Researcher: The site on this bacterial acyl carrier protein mixes oily side chains with charged ones, across helices and a loop. A binder has to cover the former without stranding the latter away from water. Ours is a nanobody, and both chains are numbered sequentially.

Target: MKNYICEIFAHNVGLSPSEIFENDLTLSEIIAHSDNLHNSIDLMEVFAKTANIIEKEYGVNVRLPAFSLDTPISKVLEVFLLETQKV

Starting nanobody: QVQLQESGGGLVQPGGSLRLSCAASGRLSGRLLGSWFRQAPGKEREFVAVALLGNDMAFYADSVQGRFTVSRDDAKNTVYLQMNSLKPEDTAVYYCAIRVIRDDGTSYDYWGQGTQVTVSS

Predicted starting complex, target first:
């Protein structure tokens, strides 16, 4: 589960999983490092697309809280994983 | 043709509150991201907040985190920005933008004309 979510997210932002998760980049750092993302709206679009894939494949609803842009990706991933574990 | 109209701006004292609204003049269909930007005189336009309509998910600029809240009314395709604990540095023209994500994965942005917010004692 975790590795799959990480790979989907990394693909959508156009960075390797190691660049994002081994360095525990913040959301603002992800925007800055990505050639695909130019602003926070692009990043929100990635989260919307990632949630949609997970919802379809696991039959769940992914509802995420608000995050500040200085939030490390590890915190965001933790919330995603919790949402996918609901029955 | 869709047009966005901001409202709710004005003059307010430091520590005060305002609620901005952004209403579409036509119908928007698809997955919608509602966002707010602002521009003070002599400065570049800066991001304030973005929300995924139909979800609680939102991102905020650090300078407004905890003071501003984005909300929405999906039935009206309307986005709101609740601004609390306003400071003089929040003085700017505030712009609404809505991104429509189409079924084929492409997206298109609509922009409003802006509403002035002035925080002054």
């Amino acid at each position: 589960m975790k590795n799959y979510i990480c790979e989907i997210f990394a693909h959508n932002v156009g960075l390797s999983p190691s660049e994002i998760f081994e360095n525990d980049l913040t959301l603002s750092e992800i925007i800055a490092h990505s050639d695909n993302l130019h602003n926070s709206i692009d990043l929100m679009e990635v989260f919307a697309k990632t949630a949609n894939i997970i919802e379809k494949e696991y039959g769940v609803n992914v509802r995420l809280p608000a995050f500040s842009l200085d939030t490390p990706i590890s915190k965001v991933l933790e919330v995603f994983l919790l949402e996918t574990q609901k029955v | 043709q869709v047009q966005l109209q901001e409202s709710g701006g004005g003059l307010v004292q430091p520590g005060g509150s305002l609620r901005l609204s952004c209403a579409a003049s036509g119908r928007l269909s698809g997955r919608l991201l509602g966002s707010w930007f602002r521009q003070a005189p002599g400065k570049e336009r800066e991001f304030v907040a973005v929300a995924l309509l139909g979800n609680d998910m939102a991102f905020y600029a650090d300078s407004v985190q905890g003071r501003f809240t984005v909300s929405r009314d999906d039935a009206k395709n309307t986005v709101y920005l609740q601004m609390n604990s306003l400071k003089p540095e929040d003085t700017a023209v505030y712009y609404c933008a809505i991104r429509v994500i189409r079924d084929d994965g492409t997206s298109y942005d609509y922009w409003g004309q802006g509403t002035q917010v002035t925080v002054s004692s």

Modeller: All the structures and binding outcomes we discuss come from computation, and none from measurement. Each mutant is built on, and compared with, the best design so far, the incumbent.

Researcher: What does L52N do? The binder's Leu52, in CDR2, rests against target Met44 and Ala48.

Modeller: It is expected to enhance affinity greatly, and becomes the incumbent. Asn52 keeps Met44 but leaves Ala48. The binder's Val50 gains target Ser40, its Ala58 gains Ala66, and its Asn55 now bonds to Leu64 backbone to backbone. A smaller, polar residue probably lets CDR2 settle against the target's loop.

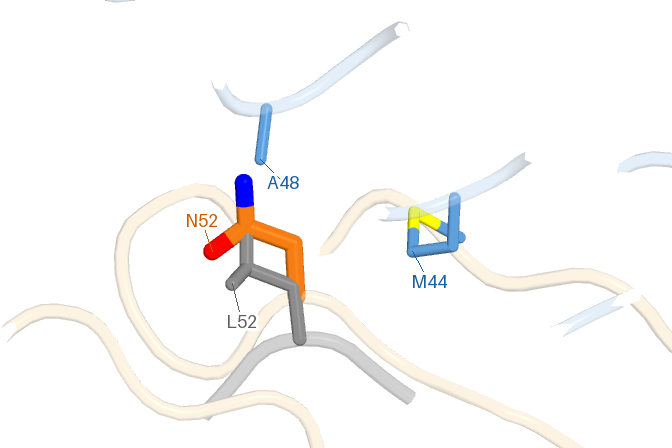
L52N near target Met44 and Ala48, with the old side chain gray, the new one orange and target residues blue. Throughout, dashed lines are the polar contacts of just the one model drawn; the text counts only contacts that most of the models share.

Researcher: And M57K? Met57 of CDR2 nestles among target Met44, Phe47, Leu64 and Phe67, with a backbone hydrogen bond to Leu64.

Modeller: The prediction is a large loss of affinity. No reliable bound arrangement emerges, so I cannot describe new contacts. Burying lysine's charge in that hydrophobic pocket is presumably too costly.

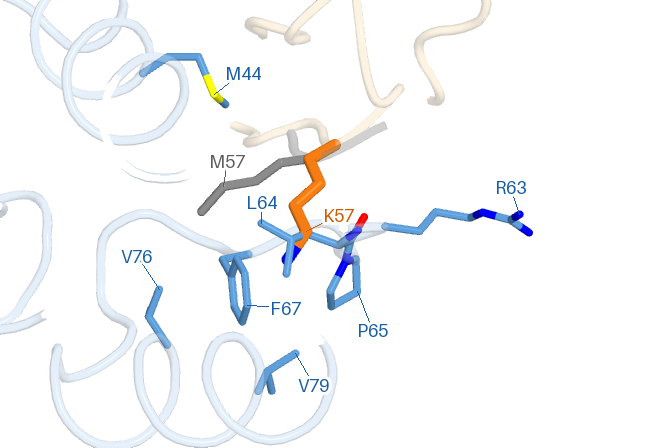
M57K laid onto the incumbent's pose, near target Met44, Leu64 and Phe67.

Researcher: Take R31L+N55H+I101T. In CDR1, Arg31 touches target Asn52; in CDR2, Asn55 bonds to the backbone of target Leu64; in CDR3, Ile101 lies against target Glu45.

Modeller: Together they are expected to reduce affinity sharply. Leu31 meets target Ala48, His55 hydrogen-bonds to Glu55 instead of Leu64, and Thr101 bonds to Glu45. Backbone bonds from binder Met57 to Leu64 and binder Gly105 to Lys49 disappear. The new bonds seem not to repay the losses, though no single substitution can be blamed.

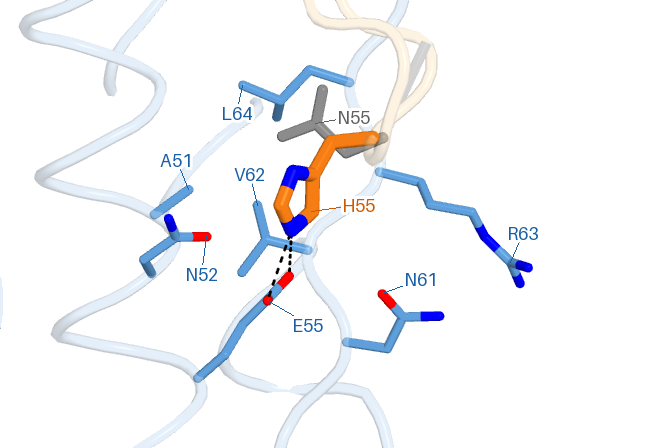
N55H, one of the three substitutions, near target Glu55, Val62 and Leu64.

Researcher: What about R99M? Arg99 in CDR3 touches target Ile41 and forms salt bridges with Asp42 and Glu45.

Modeller: Expected affinity falls steeply. Met99 only grazes Ile41 and Glu45, and being neutral it cannot pair with the acids. A new salt bridge from binder Arg31 to target Glu55 apparently cannot make up for that.

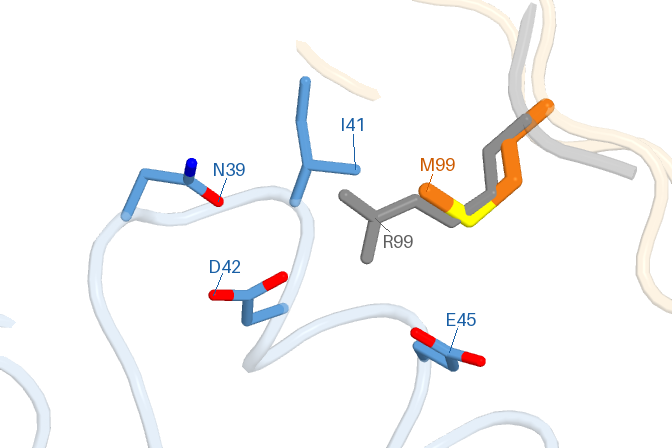
R99M beside target Ile41, Asp42 and Glu45.

Researcher: How does M57F fare, with an aromatic ring where Met57 meets target Met44, Phe47, Leu64 and Phe67?

Modeller: It is expected to reduce affinity. Phe57 reaches the same residues, but the backbone bonds from binder positions 55 and 57 to Leu64 are gone, as is the contact between binder Asn52 and Met44. I infer that the pocket needs a flexible shape as well as a nonpolar surface.

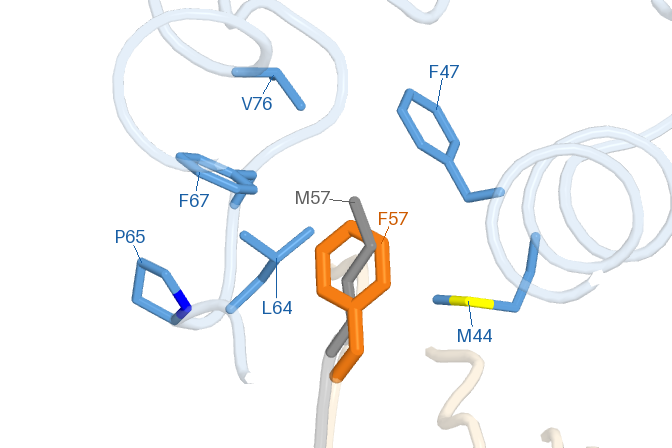
M57F among target Met44, Phe47, Leu64 and Phe67.

Researcher: I101V takes one carbon from the CDR3 residue lying against target Glu45. What happens?

Modeller: A large drop in affinity is predicted. Val101 still touches Glu45, while binder Asn55 loses its backbone bond to Leu64. Isoleucine's extra reach may help seat the nanobody, but the contacts hardly explain so big an effect.

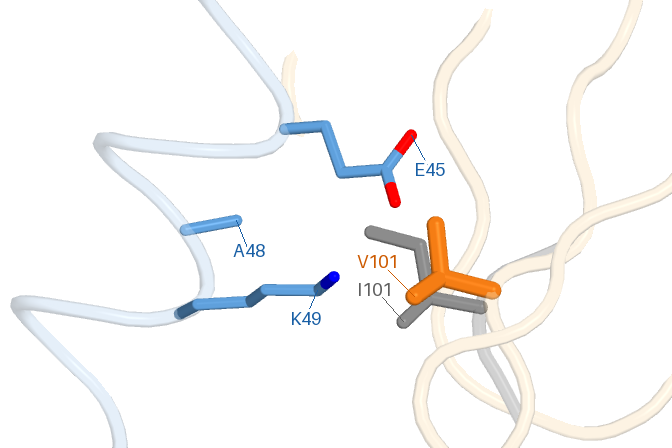
I101V near target Glu45, Ala48 and Lys49.

Researcher: And D56E? In the incumbent, Asp56 of CDR2 just brushes target Arg63, Leu64 and Pro65.

Modeller: Affinity is expected to stay about the same, so Asp56 remains. Glu56 does form a salt bridge with Arg63, but such a pair may gain little if water competes for both charges.

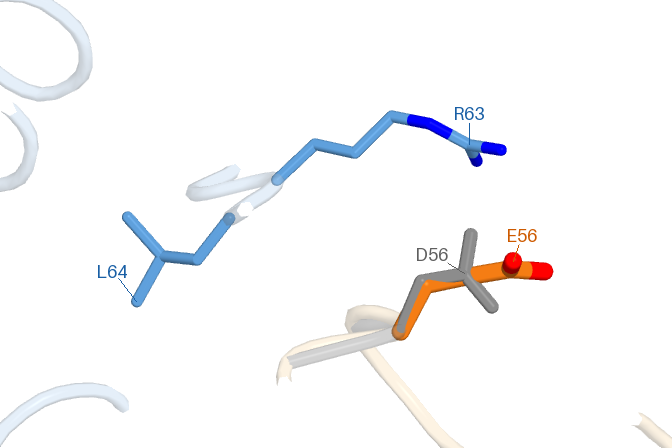
D56E beside target Arg63 and Leu64.

Researcher: What of N52Y, replacing the binder asparagine that touches target Met44?

Modeller: That is expected to reduce affinity substantially. Tyr52 keeps Met44, and binder Arg31 pairs with target Glu55, but the backbone bonds from binder Asn55 to Leu64 and Gly105 to Lys49 are lost. Asparagine outdoes both leucine and tyrosine, suggesting that bulk here keeps the loops from seating.

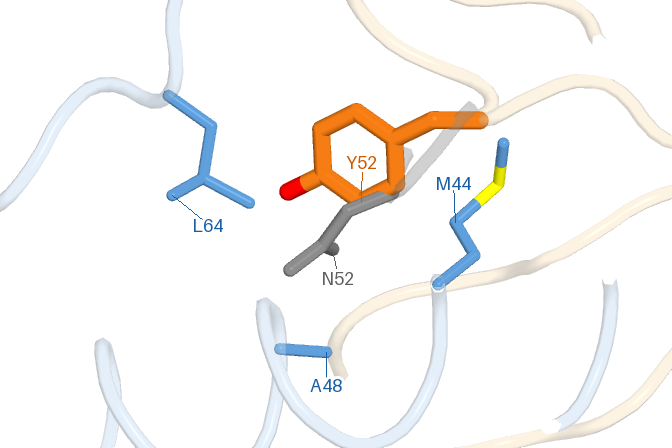
N52Y near target Met44, Ala48 and Leu64.

Researcher: Consider L33I+G34A+T106S. Leu33 in CDR1 contacts target Met44 and Glu45. Neither its neighbour Gly34 nor Thr106 in CDR3 has a lasting contact.

Modeller: The combination is expected to enhance affinity, and all three pass into the new incumbent. Ile33 touches the same target residues, while Ala34 and Ser106 still hold none. The contacts leave the gain unexplained. A steadier CDR1 is possible, but the credit cannot be divided.

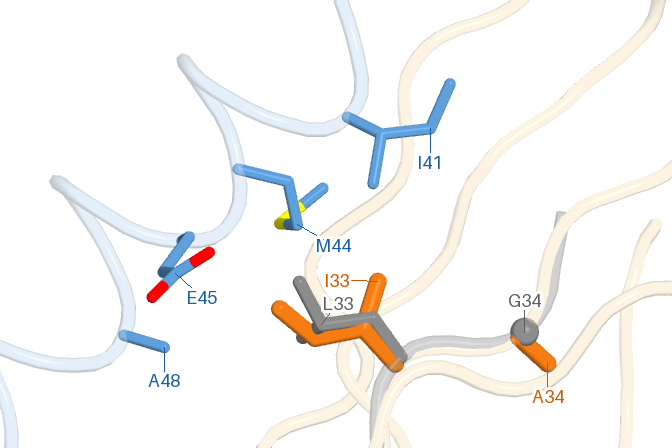
L33I and G34A near target Ile41, Met44, Glu45 and Ala48.

Researcher: Does R102G matter? Arg102 in CDR3 has no consistent partner on the target.

Modeller: Predicted affinity is essentially unchanged, and the incumbent keeps arginine. Gly102 has no partner either, so this side chain probably contributes little.

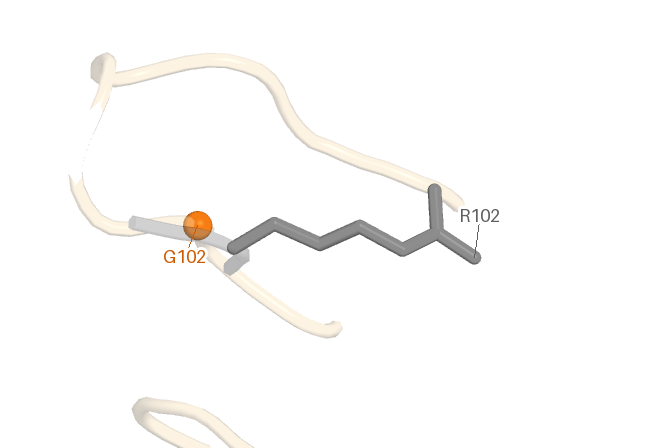
R102G, with no target residue close enough to draw.

Researcher: And L32T? Leu32 in CDR1 also makes no regular contact with the target.

Modeller: This substitution is expected to enhance affinity, and it joins the incumbent. Thr32 makes no lasting contact itself, but binder Asn55 now leans on target Val62 and Leu64, and binder Ser107 hydrogen-bonds to Glu45. Some contacts go, including the binder's Arg31 with target Asn52 and its Met57 backbone bond to Leu64. The effect is presumably indirect, through loop shape.

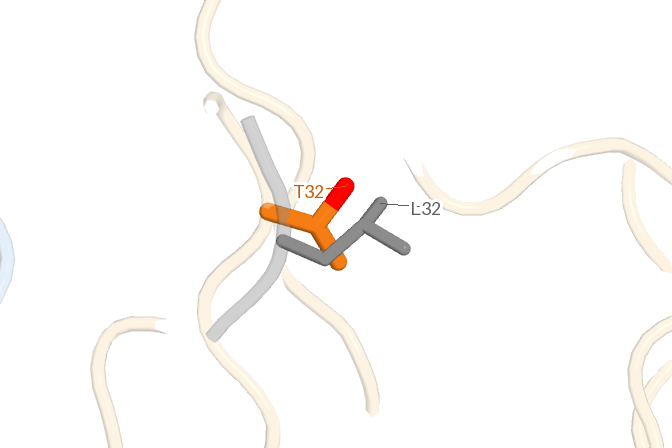
L32T, with no target residue near enough to show.

Researcher: What does F59A do? Phe59 of CDR2 sits among target Leu27, Leu43, Met44, Phe47, Phe67 and Leu69.

Modeller: Much lower affinity is expected. Ala59 only skims Met44, Phe67 and Leu69. Backbone bonds form from binder Met57 to Leu64 and Tyr60 to Phe67, but they seem unable to replace a ring filling a hydrophobic hollow.

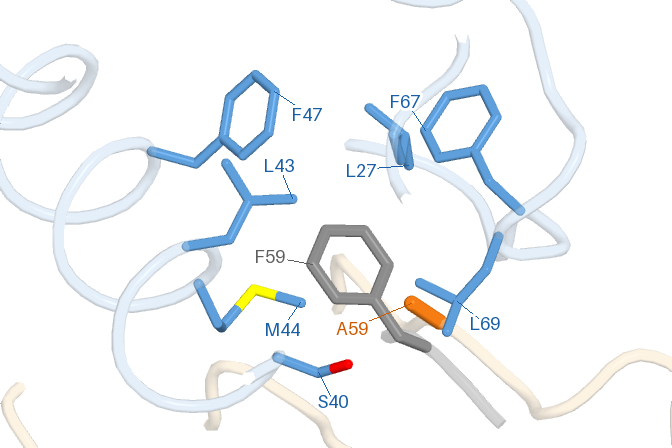
F59A amid target Leu27, Leu43, Met44, Phe47, Phe67 and Leu69.

Researcher: How about G54R? Gly54 in CDR2 hydrogen-bonds through its backbone to target Arg63.

Modeller: It is expected to reduce affinity by a wide margin. Arg54 trades that bond for a salt bridge with target Glu55. Binder Asn55 loses its side-on contact with Val62 and Leu64, and binder Arg31 comes near the like-charged target Lys56. A long side chain may distort this part of the loop.

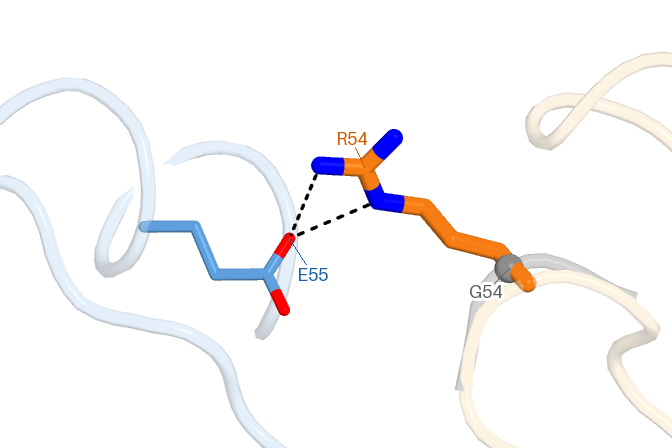
G54R beside target Glu55.

Researcher: And G54E, putting the opposite charge on the glycine that bonds to target Arg63?

Modeller: Expected affinity declines, though less than with arginine. Glu54 preserves the backbone bond, but binder Ile101 leaves target Lys49 and binder Ser107 loses its bond to Glu45. Since both charges fare worse, glycine's small size or backbone freedom is probably what counts.

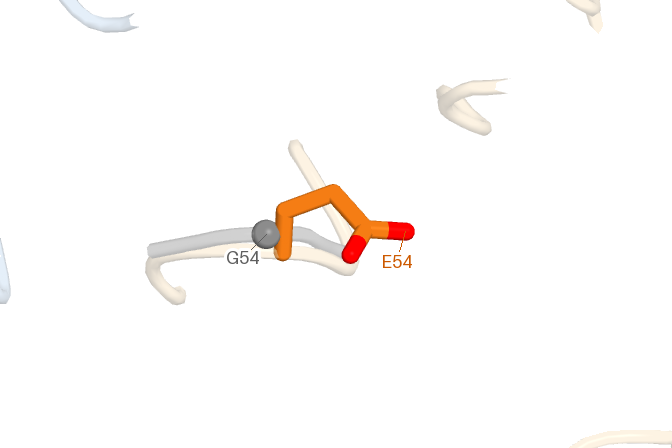
G54E, with no target residue close enough to appear.

Researcher: What about R99T? Arg99 rests on target Ile41 and Glu45 and pairs its charge with Asp42 and Glu45.

Modeller: It is expected to reduce affinity heavily. Thr99 merely touches Glu45, binder Ile101 loses that residue, and binder Asp109 ends up near it, acid facing acid. With methionine also faring poorly, the likely requirement is a positive charge long enough to reach the target's acids.

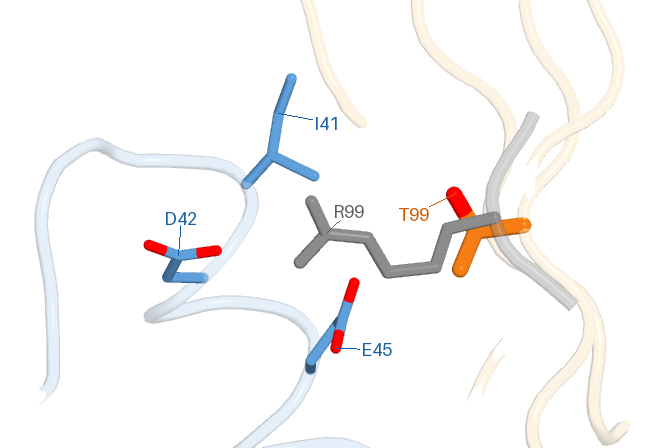
R99T near target Ile41, Asp42 and Glu45.

Researcher: And N55W? Asn55 lies along target Val62 and Leu64, with a backbone bond to Leu64.

Modeller: The prediction is far weaker binding. Trp55 leaves the loop for target Ala48, Ala51 and Asn52 on the helix, while binder Ile101 loses Lys49 and Ser107 loses Glu45. The ring is probably too large for asparagine's place.

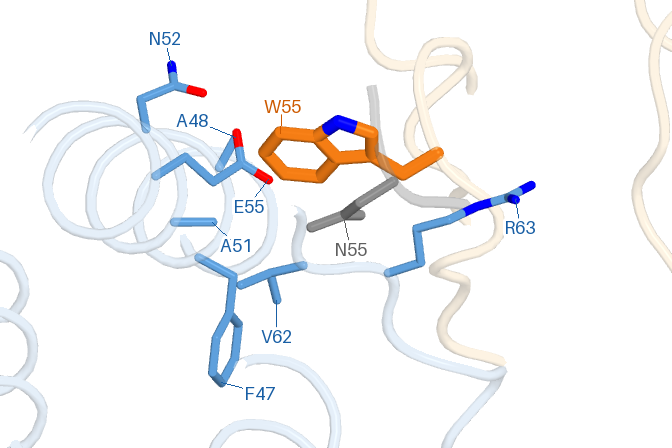
N55W near target Ala48, Ala51, Asn52 and Val62.

Researcher: Which design is best overall?

Modeller: The one carrying L32T+L33I+G34A+L52N+T106S, which is expected to enhance affinity greatly over the start and has a confidently predicted interface.

Final nanobody: QVQLQESGGGLVQPGGSLRLSCAASGRLSGRTIASWFRQAPGKEREFVAVANLGNDMAFYADSVQGRFTVSRDDAKNTVYLQMNSLKPEDTAVYYCAIRVIRDDGSSYDYWGQGTQVTVSS

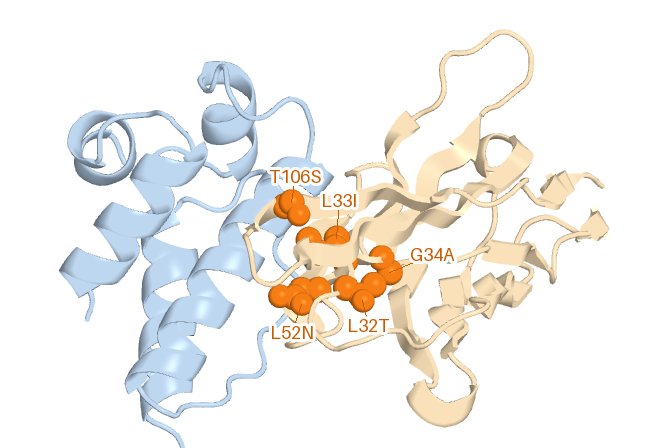
The final complex, with the target pale blue, the binder pale orange and side chains that differ from the start as orange spheres.

Researcher: So what does this target want from a binder?

Modeller: The predictions favor filling the hydrophobic patch around target Met44, Phe47 and Phe67 with a large ring at binder position 59 and a flexible methionine at 57. They favor arginine at 99 against target Asp42 and Glu45, with isoleucine at 101 beside it. CDR2 does best when compact along the target's loop, with asparagine at 52 and 55 and glycine at 54, and with backbone bonds to Arg63 and Leu64. In CDR1, threonine is preferred to leucine at 32, apparently for indirect reasons.

They disfavor a charge or rigid ring at 57, bulk at 52, 54 or 55, shortening 59 or 101, and neutralizing 99. An added salt bridge is no sure gain in predicted affinity, especially if it comes at the cost of the fit along the target's loop.